# Mutating a minibinder against UPF0102 protein DRH26_12760

The target is the bacterial UPF0102 protein DRH26_12760.

Target sequence: MTNRNQKIGQTGEKAAAQFLCRNGYTLLEQNYRAPFAEIDIIAKEGNCICFIEVKTRTSLKRGLPRESVHHVKQQKIISGASFYLKEKKIFNHQVRFDVIDIIFTSETPEITLIRNAFGTV

Starting binder: MTIKEFAKKSLELLKNNKDSSEIVPDIFVAGGPIILETGDEEFKKIWKSLMKEMLDGRKDKYKEILEKLQ

The predicted pose of the binder on its target:
């Protein structure tokens, strides 16, 4: 009944982290706090540092319109990414902003990775 | 953190948590920065094995790997 709803956020971020590891990502941060921004996951795929937003939802209807990360949130994540890269002195890496969309159905979660979901240019 | 410090921290997490699935992402995040910066090719090989065993849920196997790194 309500047990699923209570676990969706916690389970979503854990599920995303494990999904990324199974798909060849190296996790660098979870719940990274930068000034005025939080980034759900920072990970590396190949030569690319990926800043990843995890979106979880329950499905009332499969195929709901894709919801992009709100433009204000995108700017906060981009700013936080810049802060992270400077703080860690990371050079010579591509930068990408990804979204993991997780739909918790009554059976199993559906996890979709949307590479390059938004960007600076 | 050093590889030995990573191993010690990871083993403490496993000791303090009955459900190892809860701490697997924490161990991945602790090791990721080391892998990013390391020139230790032996650790890179061990890391791949460690991740595989952790994702497969083979606690005895990945605990053994961590103990060897200590």
């Amino acid at each position: 009944m309500t047990n699923r709803n209570q676990k969706i956020g916690q389970t979503g971020e854990k599920a995303a982290a494990q999904f990324l590891c199974r798909n060849g990502y190296t996790l660098l941060e979870q719940n990274y706090r930068a000034p005025f921004a939080e980034i759900d996951i920072i990970a590396k795929e190949g030569n690319c540092i990926c800043f990843i937003e995890v979106k979880t939802r329950t499905s009332l209807k499969r195929g709901l319109p894709r919801e992009s990360v709100h433009h204000v949130k995108q700017q906060k994540i981009i700013s936080g990414a810049s802060f992270y890269l400077k703080e860690k002195k990371i050079f010579n890496h591509q930068v990408r902003f990804d979204v993991i969309d997780i739909i918790f159905t009554s059976e199993t979660p559906e996890i979709t990775l949307i590479r390059n979901a938004f960007g600076t240019v | 953190m050093t590889i030995k410090e990573f191993a010690k921290k990871s083993l403490e997490l496993l000791k303090n948590n009955k459900d190892s699935s809860e701490i697997v992402p924490d161990i991945f995040v602790a090791g990721g920065p080391i892998i990013l910066e390391t020139g230790d090719e032996e650790f890179k090989k061990i890391w791949k094995s460690l991740m595989k065993e952790m994702l497969d849920g083979r606690k005895d196997k990945y605990k053994e790997i961590l103990e060897k790194l200590q």

All structures and binding outcomes here are computed, not measured.

## Step 1: F28I

Problem: Does F28I raise predicted affinity?

Solution: No, predicted affinity drops. Phe28, in the binder's second helix, rests against the target's Cys21 and Leu27. With isoleucine, no reliable complex emerges, perhaps because a side chain branching near the backbone fits poorly here. The starting binder remains the parent.

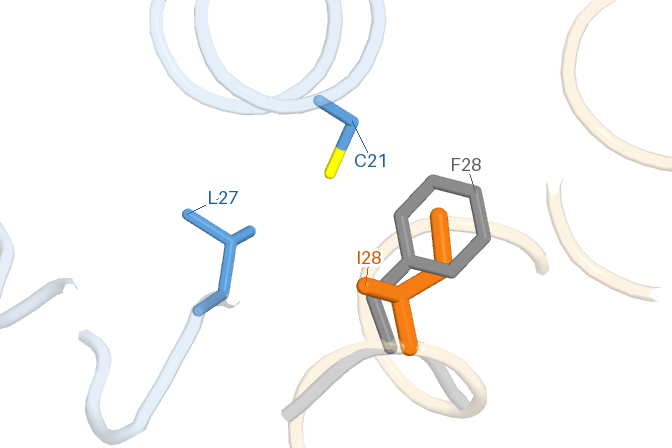
F28I beside target Cys21 and Leu27, with the old side chain gray, the new one orange and target residues blue. The close-ups each come from a single predicted structure, whose polar contacts are dashed; the description keeps to bonds found in a majority of the models.

## Step 2: D26E

Problem: True or false: D26E costs the binder some binding.

Solution: True, modelled binding declines. Binder Asp26 only grazes the target's Lys14 and Gln30. Glutamate keeps the charge and adds one carbon, yet the binder's placement becomes uncertain. These faint contacts do not explain why.

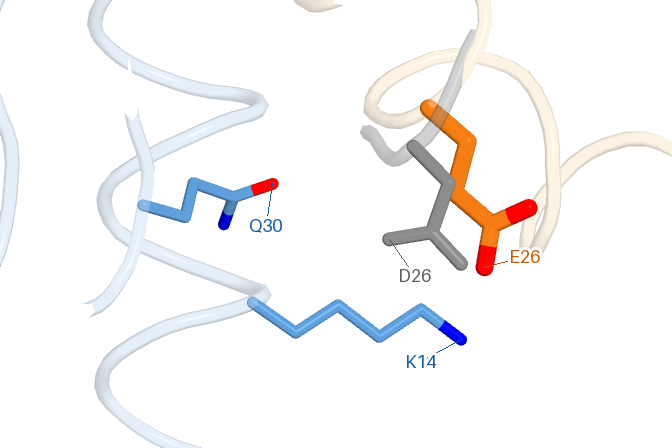
D26E near target Lys14 and Gln30.

## Step 3: L36N

Problem: What happens to affinity when L36N is introduced?

Solution: Predicted affinity falls. Leu36, further along the binder's second helix, lies against target Leu28 and Lys44. Asparagine gives no dependable bound structure; its polar amide is probably a poor replacement for that greasy contact.

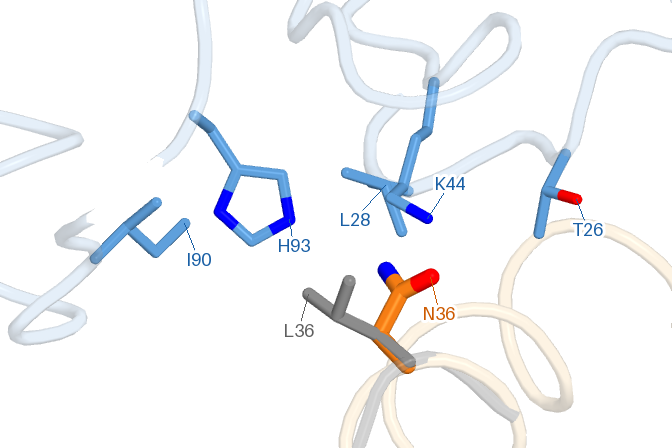
L36N overlaid on the parent's pose, with target Thr26, Leu28, Lys44, Ile90 and His93.

## Step 4: L36Y

Problem: How would L36Y change engagement with the target?

Solution: It weakens modelled engagement. Leucine meets target Leu28 and Lys44, whereas the tyrosine variant cannot be placed reliably. Its hydroxyl may be costly to bury, or this parent may not accommodate the ring.

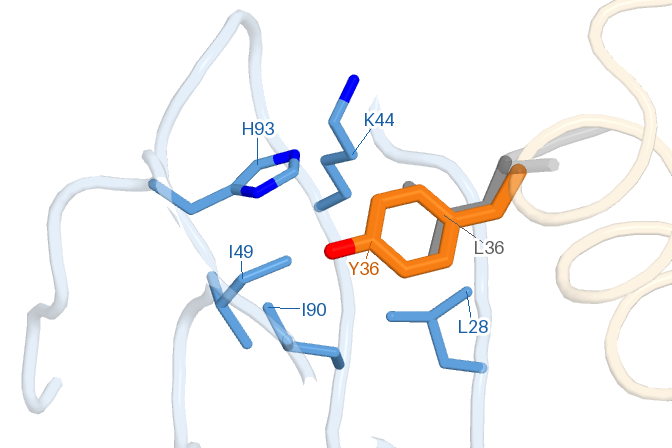
L36Y overlaid on the parent's pose, with target Leu28, Lys44, Ile49, Ile90 and His93.

## Step 5: L36E

Problem: Does L36E hold the target more firmly than the parent does?

Solution: No, the predicted hold is looser. Leucine's contacts with target Leu28 and Lys44 give way to an uncertain arrangement. Glutamate could in principle pair with that lysine, but the site seems to prefer a nonpolar partner.

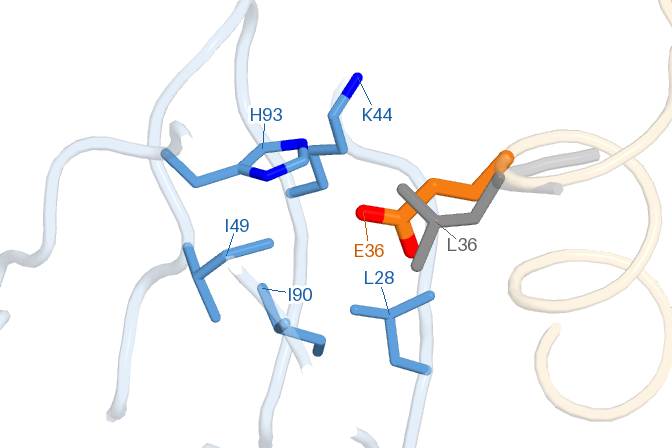
L36E overlaid on the parent's pose, with target Leu28, Lys44, Ile49, Ile90 and His93.

## Step 6: F28A

Problem: Is F28A a gain-of-affinity mutation?

Solution: Yes, predicted affinity improves greatly. Alanine gives up phenylalanine's contact with target Cys21 but keeps Leu27. Meanwhile, binder Ser21 gains a backbone hydrogen bond to target Gln18, and binder Val29 reaches target Leu28. Removing the ring plausibly lets the helix settle more snugly. This variant becomes the parent.

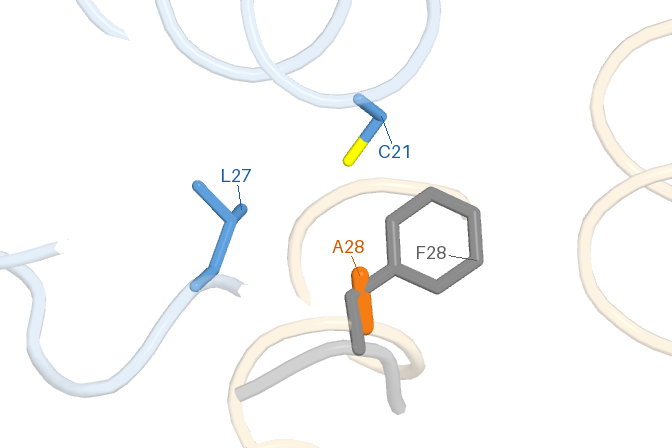
F28A beside target Cys21 and Leu27.

## Step 7: P33V

Problem: True or false: P33V sacrifices binding.

Solution: True, and the predicted loss is large. Binder Pro33 sits against target Leu28, while valine only brushes Leu27 and Leu28. Binder Leu36 loses target Lys44, and binder Met51 loses target Cys21. New contacts, including a salt bridge from binder Asp56 to target Arg22, suggest a shifted fit but do not compensate.

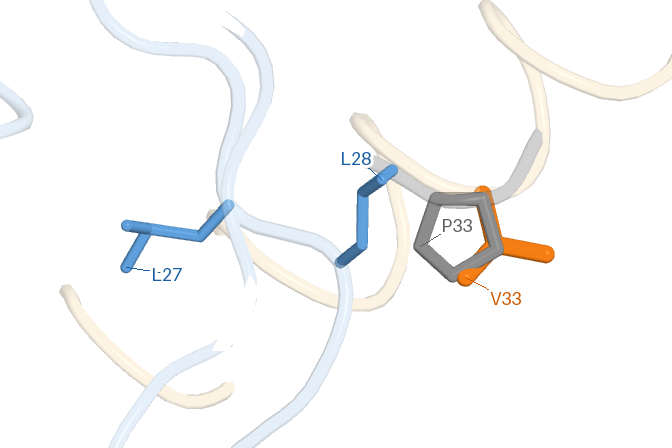
P33V beside target Leu27 and Leu28.

## Step 8: P25Q

Problem: What does P25Q do to affinity?

Solution: Computed affinity falls. Pro25, early in the binder's second helix, touches Ala17 and Gln18 on a target helix. Glutamine keeps Ala17, reaches target Lys14 and hydrogen-bonds to target Gln30, but leaves Gln18, and binder Val29 loses target Leu28. The new polar contact apparently cannot replace the old fit.

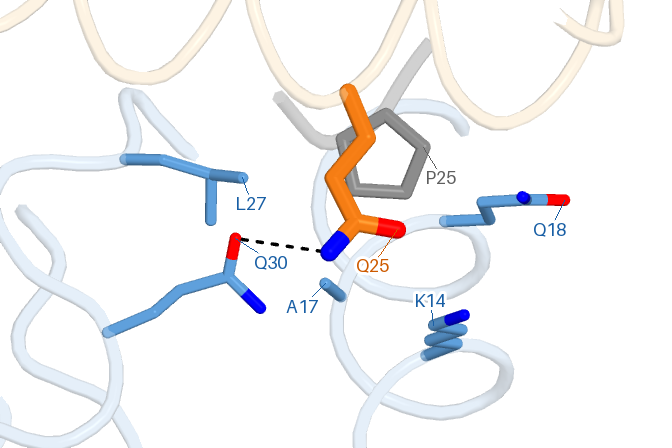
P25Q among target Lys14, Ala17, Gln18, Leu27 and Gln30.

## Step 9: P25L

Problem: How does P25L affect engagement?

Solution: Predicted engagement is about the same. Leucine retains target Ala17 and Gln18 and adds Lys14, while binder Ser21, Ala28 and Val29 lose their links to target Gln18, Leu27 and Leu28, respectively. Gains and losses seem to cancel, and the parent keeps proline.

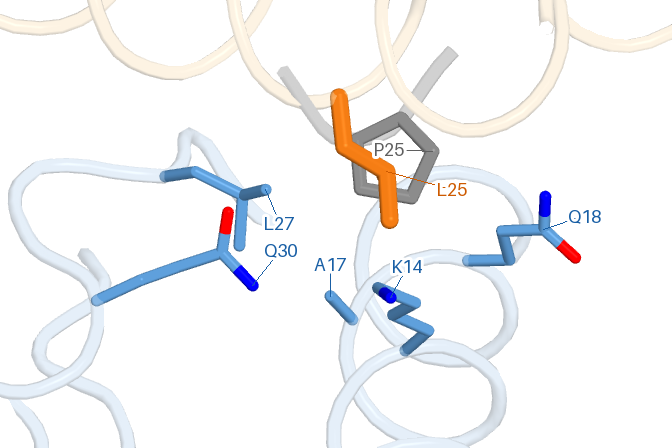
P25L among target Lys14, Ala17, Gln18, Leu27 and Gln30.

## Step 10: P25K

Problem: Is the target bound more firmly with P25K?

Solution: No, it is predicted to be bound far less firmly. Like glutamine, lysine keeps target Ala17 and hydrogen-bonds to Gln30 but leaves Gln18. Binder Ser21 and Val29 lose contacts, although binder Asp19 gains a salt bridge to target Lys14. Positive charge near that lysine may explain the steeper penalty.

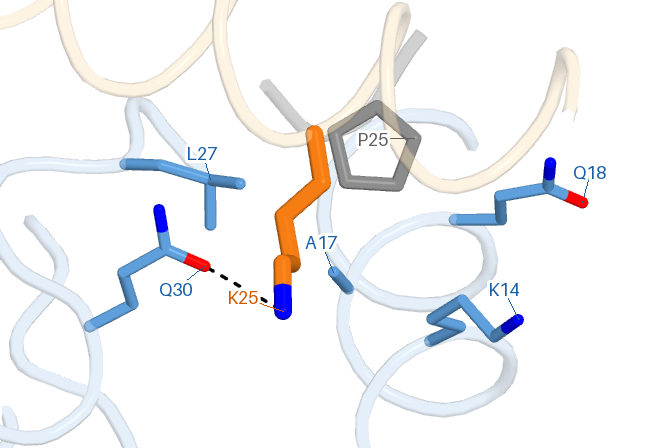
P25K among target Lys14, Ala17, Gln18, Leu27 and Gln30.

## Step 11: D19N

Problem: Does D19N improve affinity?

Solution: No, predicted affinity drops sharply. Asp19 lies in a binder loop and makes no lasting target contact, yet asparagine leaves the complex ill-defined. Contacts offer no explanation, though the negative charge might support the loop or attract the target from a distance.

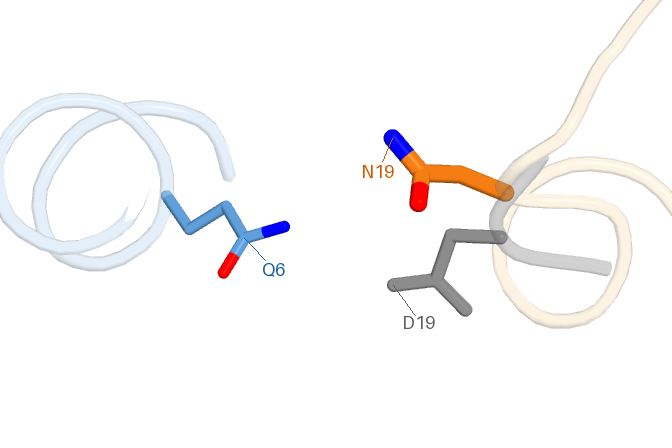
D19N overlaid on the parent's pose, with target Gln6.

## Step 12: G32I

Problem: True or false: G32I reduces binding.

Solution: True, modelled binding suffers badly. Gly32, in the binder's second helix, skims the target strand at Thr26, Leu27 and Leu28. Isoleucine yields no trustworthy complex, probably because there is too little room between helix and strand.

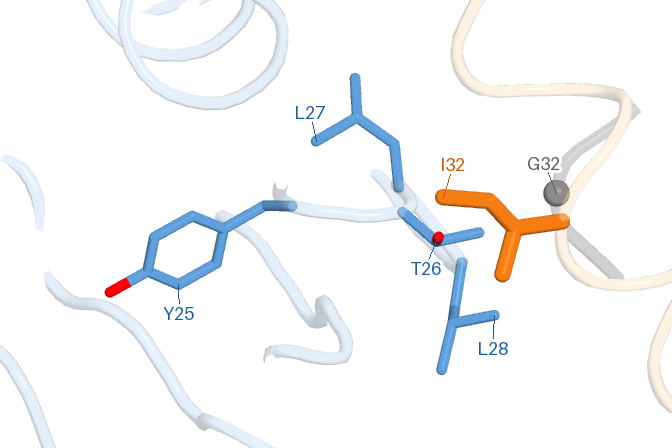
G32I overlaid on the parent's pose, with target Tyr25, Thr26, Leu27 and Leu28.

## Step 13: D26N

Problem: What happens to affinity with D26N?

Solution: Predicted affinity falls steeply. Binder Asp26 makes only glancing contact with target Gln30, but the asparagine variant has no clear bound position. Since glutamate also lost ground in the earlier parent, both charge and length may matter.

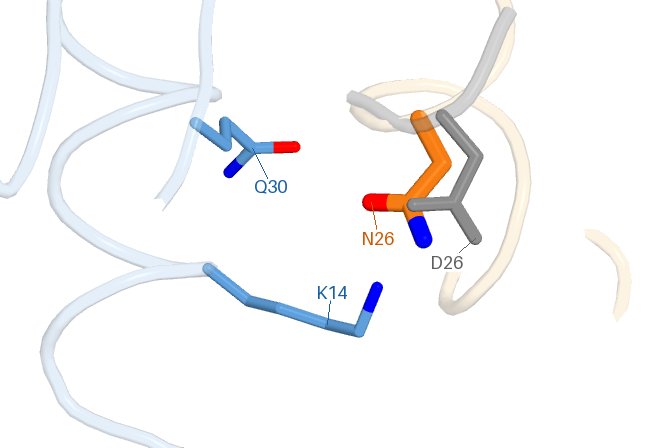
D26N overlaid on the parent's pose, with target Lys14 and Gln30.

## Step 14: L55F

Problem: How would L55F alter engagement?

Solution: It greatly weakens predicted engagement. Leu55, in the binder's third helix, nestles against target Cys21 and Arg22, with a backbone hydrogen bond to the latter. Phenylalanine leaves the placement unresolved, suggesting that its rigid ring is too bulky here.

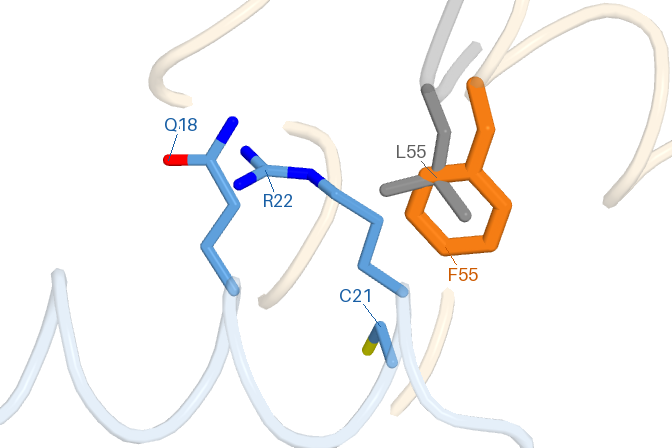
L55F beside target Gln18, Cys21 and Arg22.

## Step 15: L36F

Problem: Does L36F give a firmer grip than the parent has?

Solution: Yes, the modelled grip is firmer. Phenylalanine keeps leucine's contacts with target Leu28 and Lys44 and extends to Ile49, Ile90 and His93. Binder Pro25 also picks up target Lys14. The ring probably fills a largely hydrophobic patch. Tyrosine was tried before F28A, so its poorer showing cannot be pinned on the hydroxyl alone. L36F joins the parent.

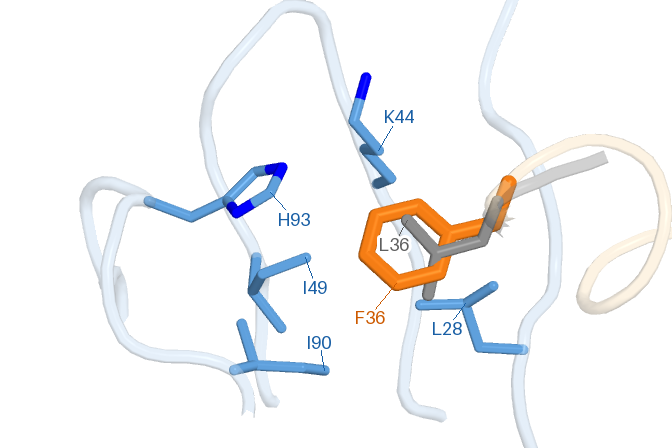
L36F among target Leu28, Lys44, Ile49, Ile90 and His93.

## Step 16: W47Y

Problem: Is W47Y a gain-of-affinity mutation?

Solution: Yes, predicted affinity improves. Trp47, in the binder's third helix, has no consistent target contact. Tyrosine leans on target Thr26 and hydrogen-bonds to the backbone of Leu27, so its hydroxyl likely satisfies an exposed strand edge. Binder Glu22, Val24 and Lys48 also gain packing against target Lys14, Cys21 and Gly24, respectively. W47Y is carried forward.

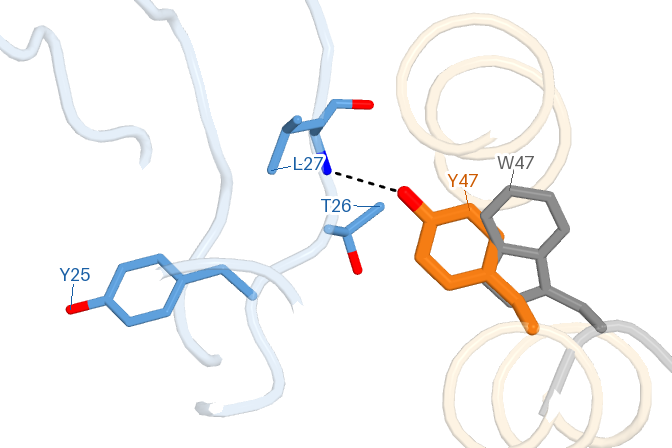
W47Y beside target Tyr25, Thr26 and Leu27.

## Step 17: E22D

Problem: True or false: E22D costs some binding.

Solution: False; predicted binding is roughly retained. Binder Glu22 lies along target Lys14 and forms a salt bridge with it. The shorter aspartate keeps only the salt bridge, suggesting that charge matters more than packing here. The parent keeps glutamate.

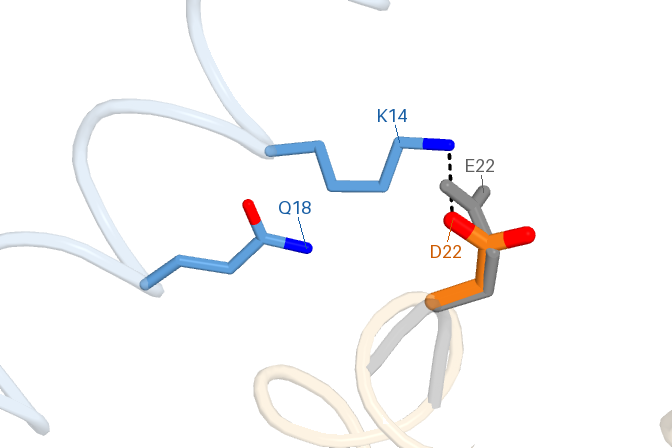
E22D beside target Lys14 and Gln18.

## What this target wants

The best design combines F28A, L36F and W47Y, and is predicted to bind far better than the start, with a confidently modelled interface.

Final binder: MTIKEFAKKSLELLKNNKDSSEIVPDIAVAGGPIIFETGDEEFKKIYKSLMKEMLDGRKDKYKEILEKLQ

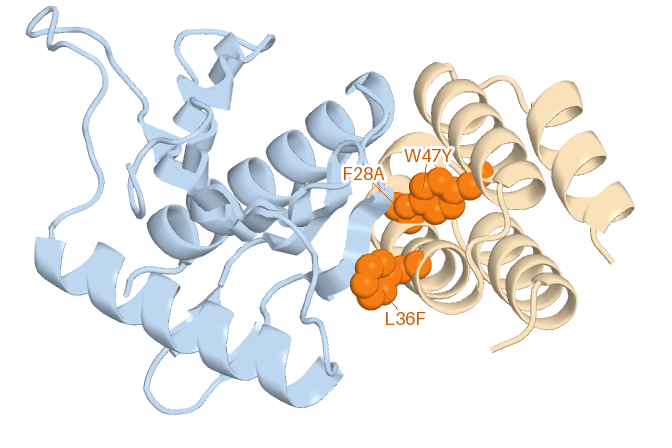
The final complex, with the target pale blue, the binder pale orange and side chains that differ from the start as orange spheres.

The predictions favor a second binder helix that lies close to the target strand from Thr26 to Glu29. That means little bulk at binder Ala28 and Gly32, with Val29 and Pro33 against target Leu28. A larger nonpolar side chain pays off at binder Phe36, which reaches the patch around target Ile49 and Ile90.

Facing the target helix, the predictions favor proline or leucine at binder position 25 and accept either acidic residue at 22. On the binder's third helix, they favor Tyr47 for its hydrogen bond to the target backbone, and Leu55 against target Cys21 and Arg22, beside the salt bridge from binder Asp56.

In the binder, the predictions argue against extra bulk at 28, 32 or 55, valine at 33, and polar or charged side chains at 25 or 36. They also favor keeping Asp19 and Asp26, even though neither makes much direct contact with the target.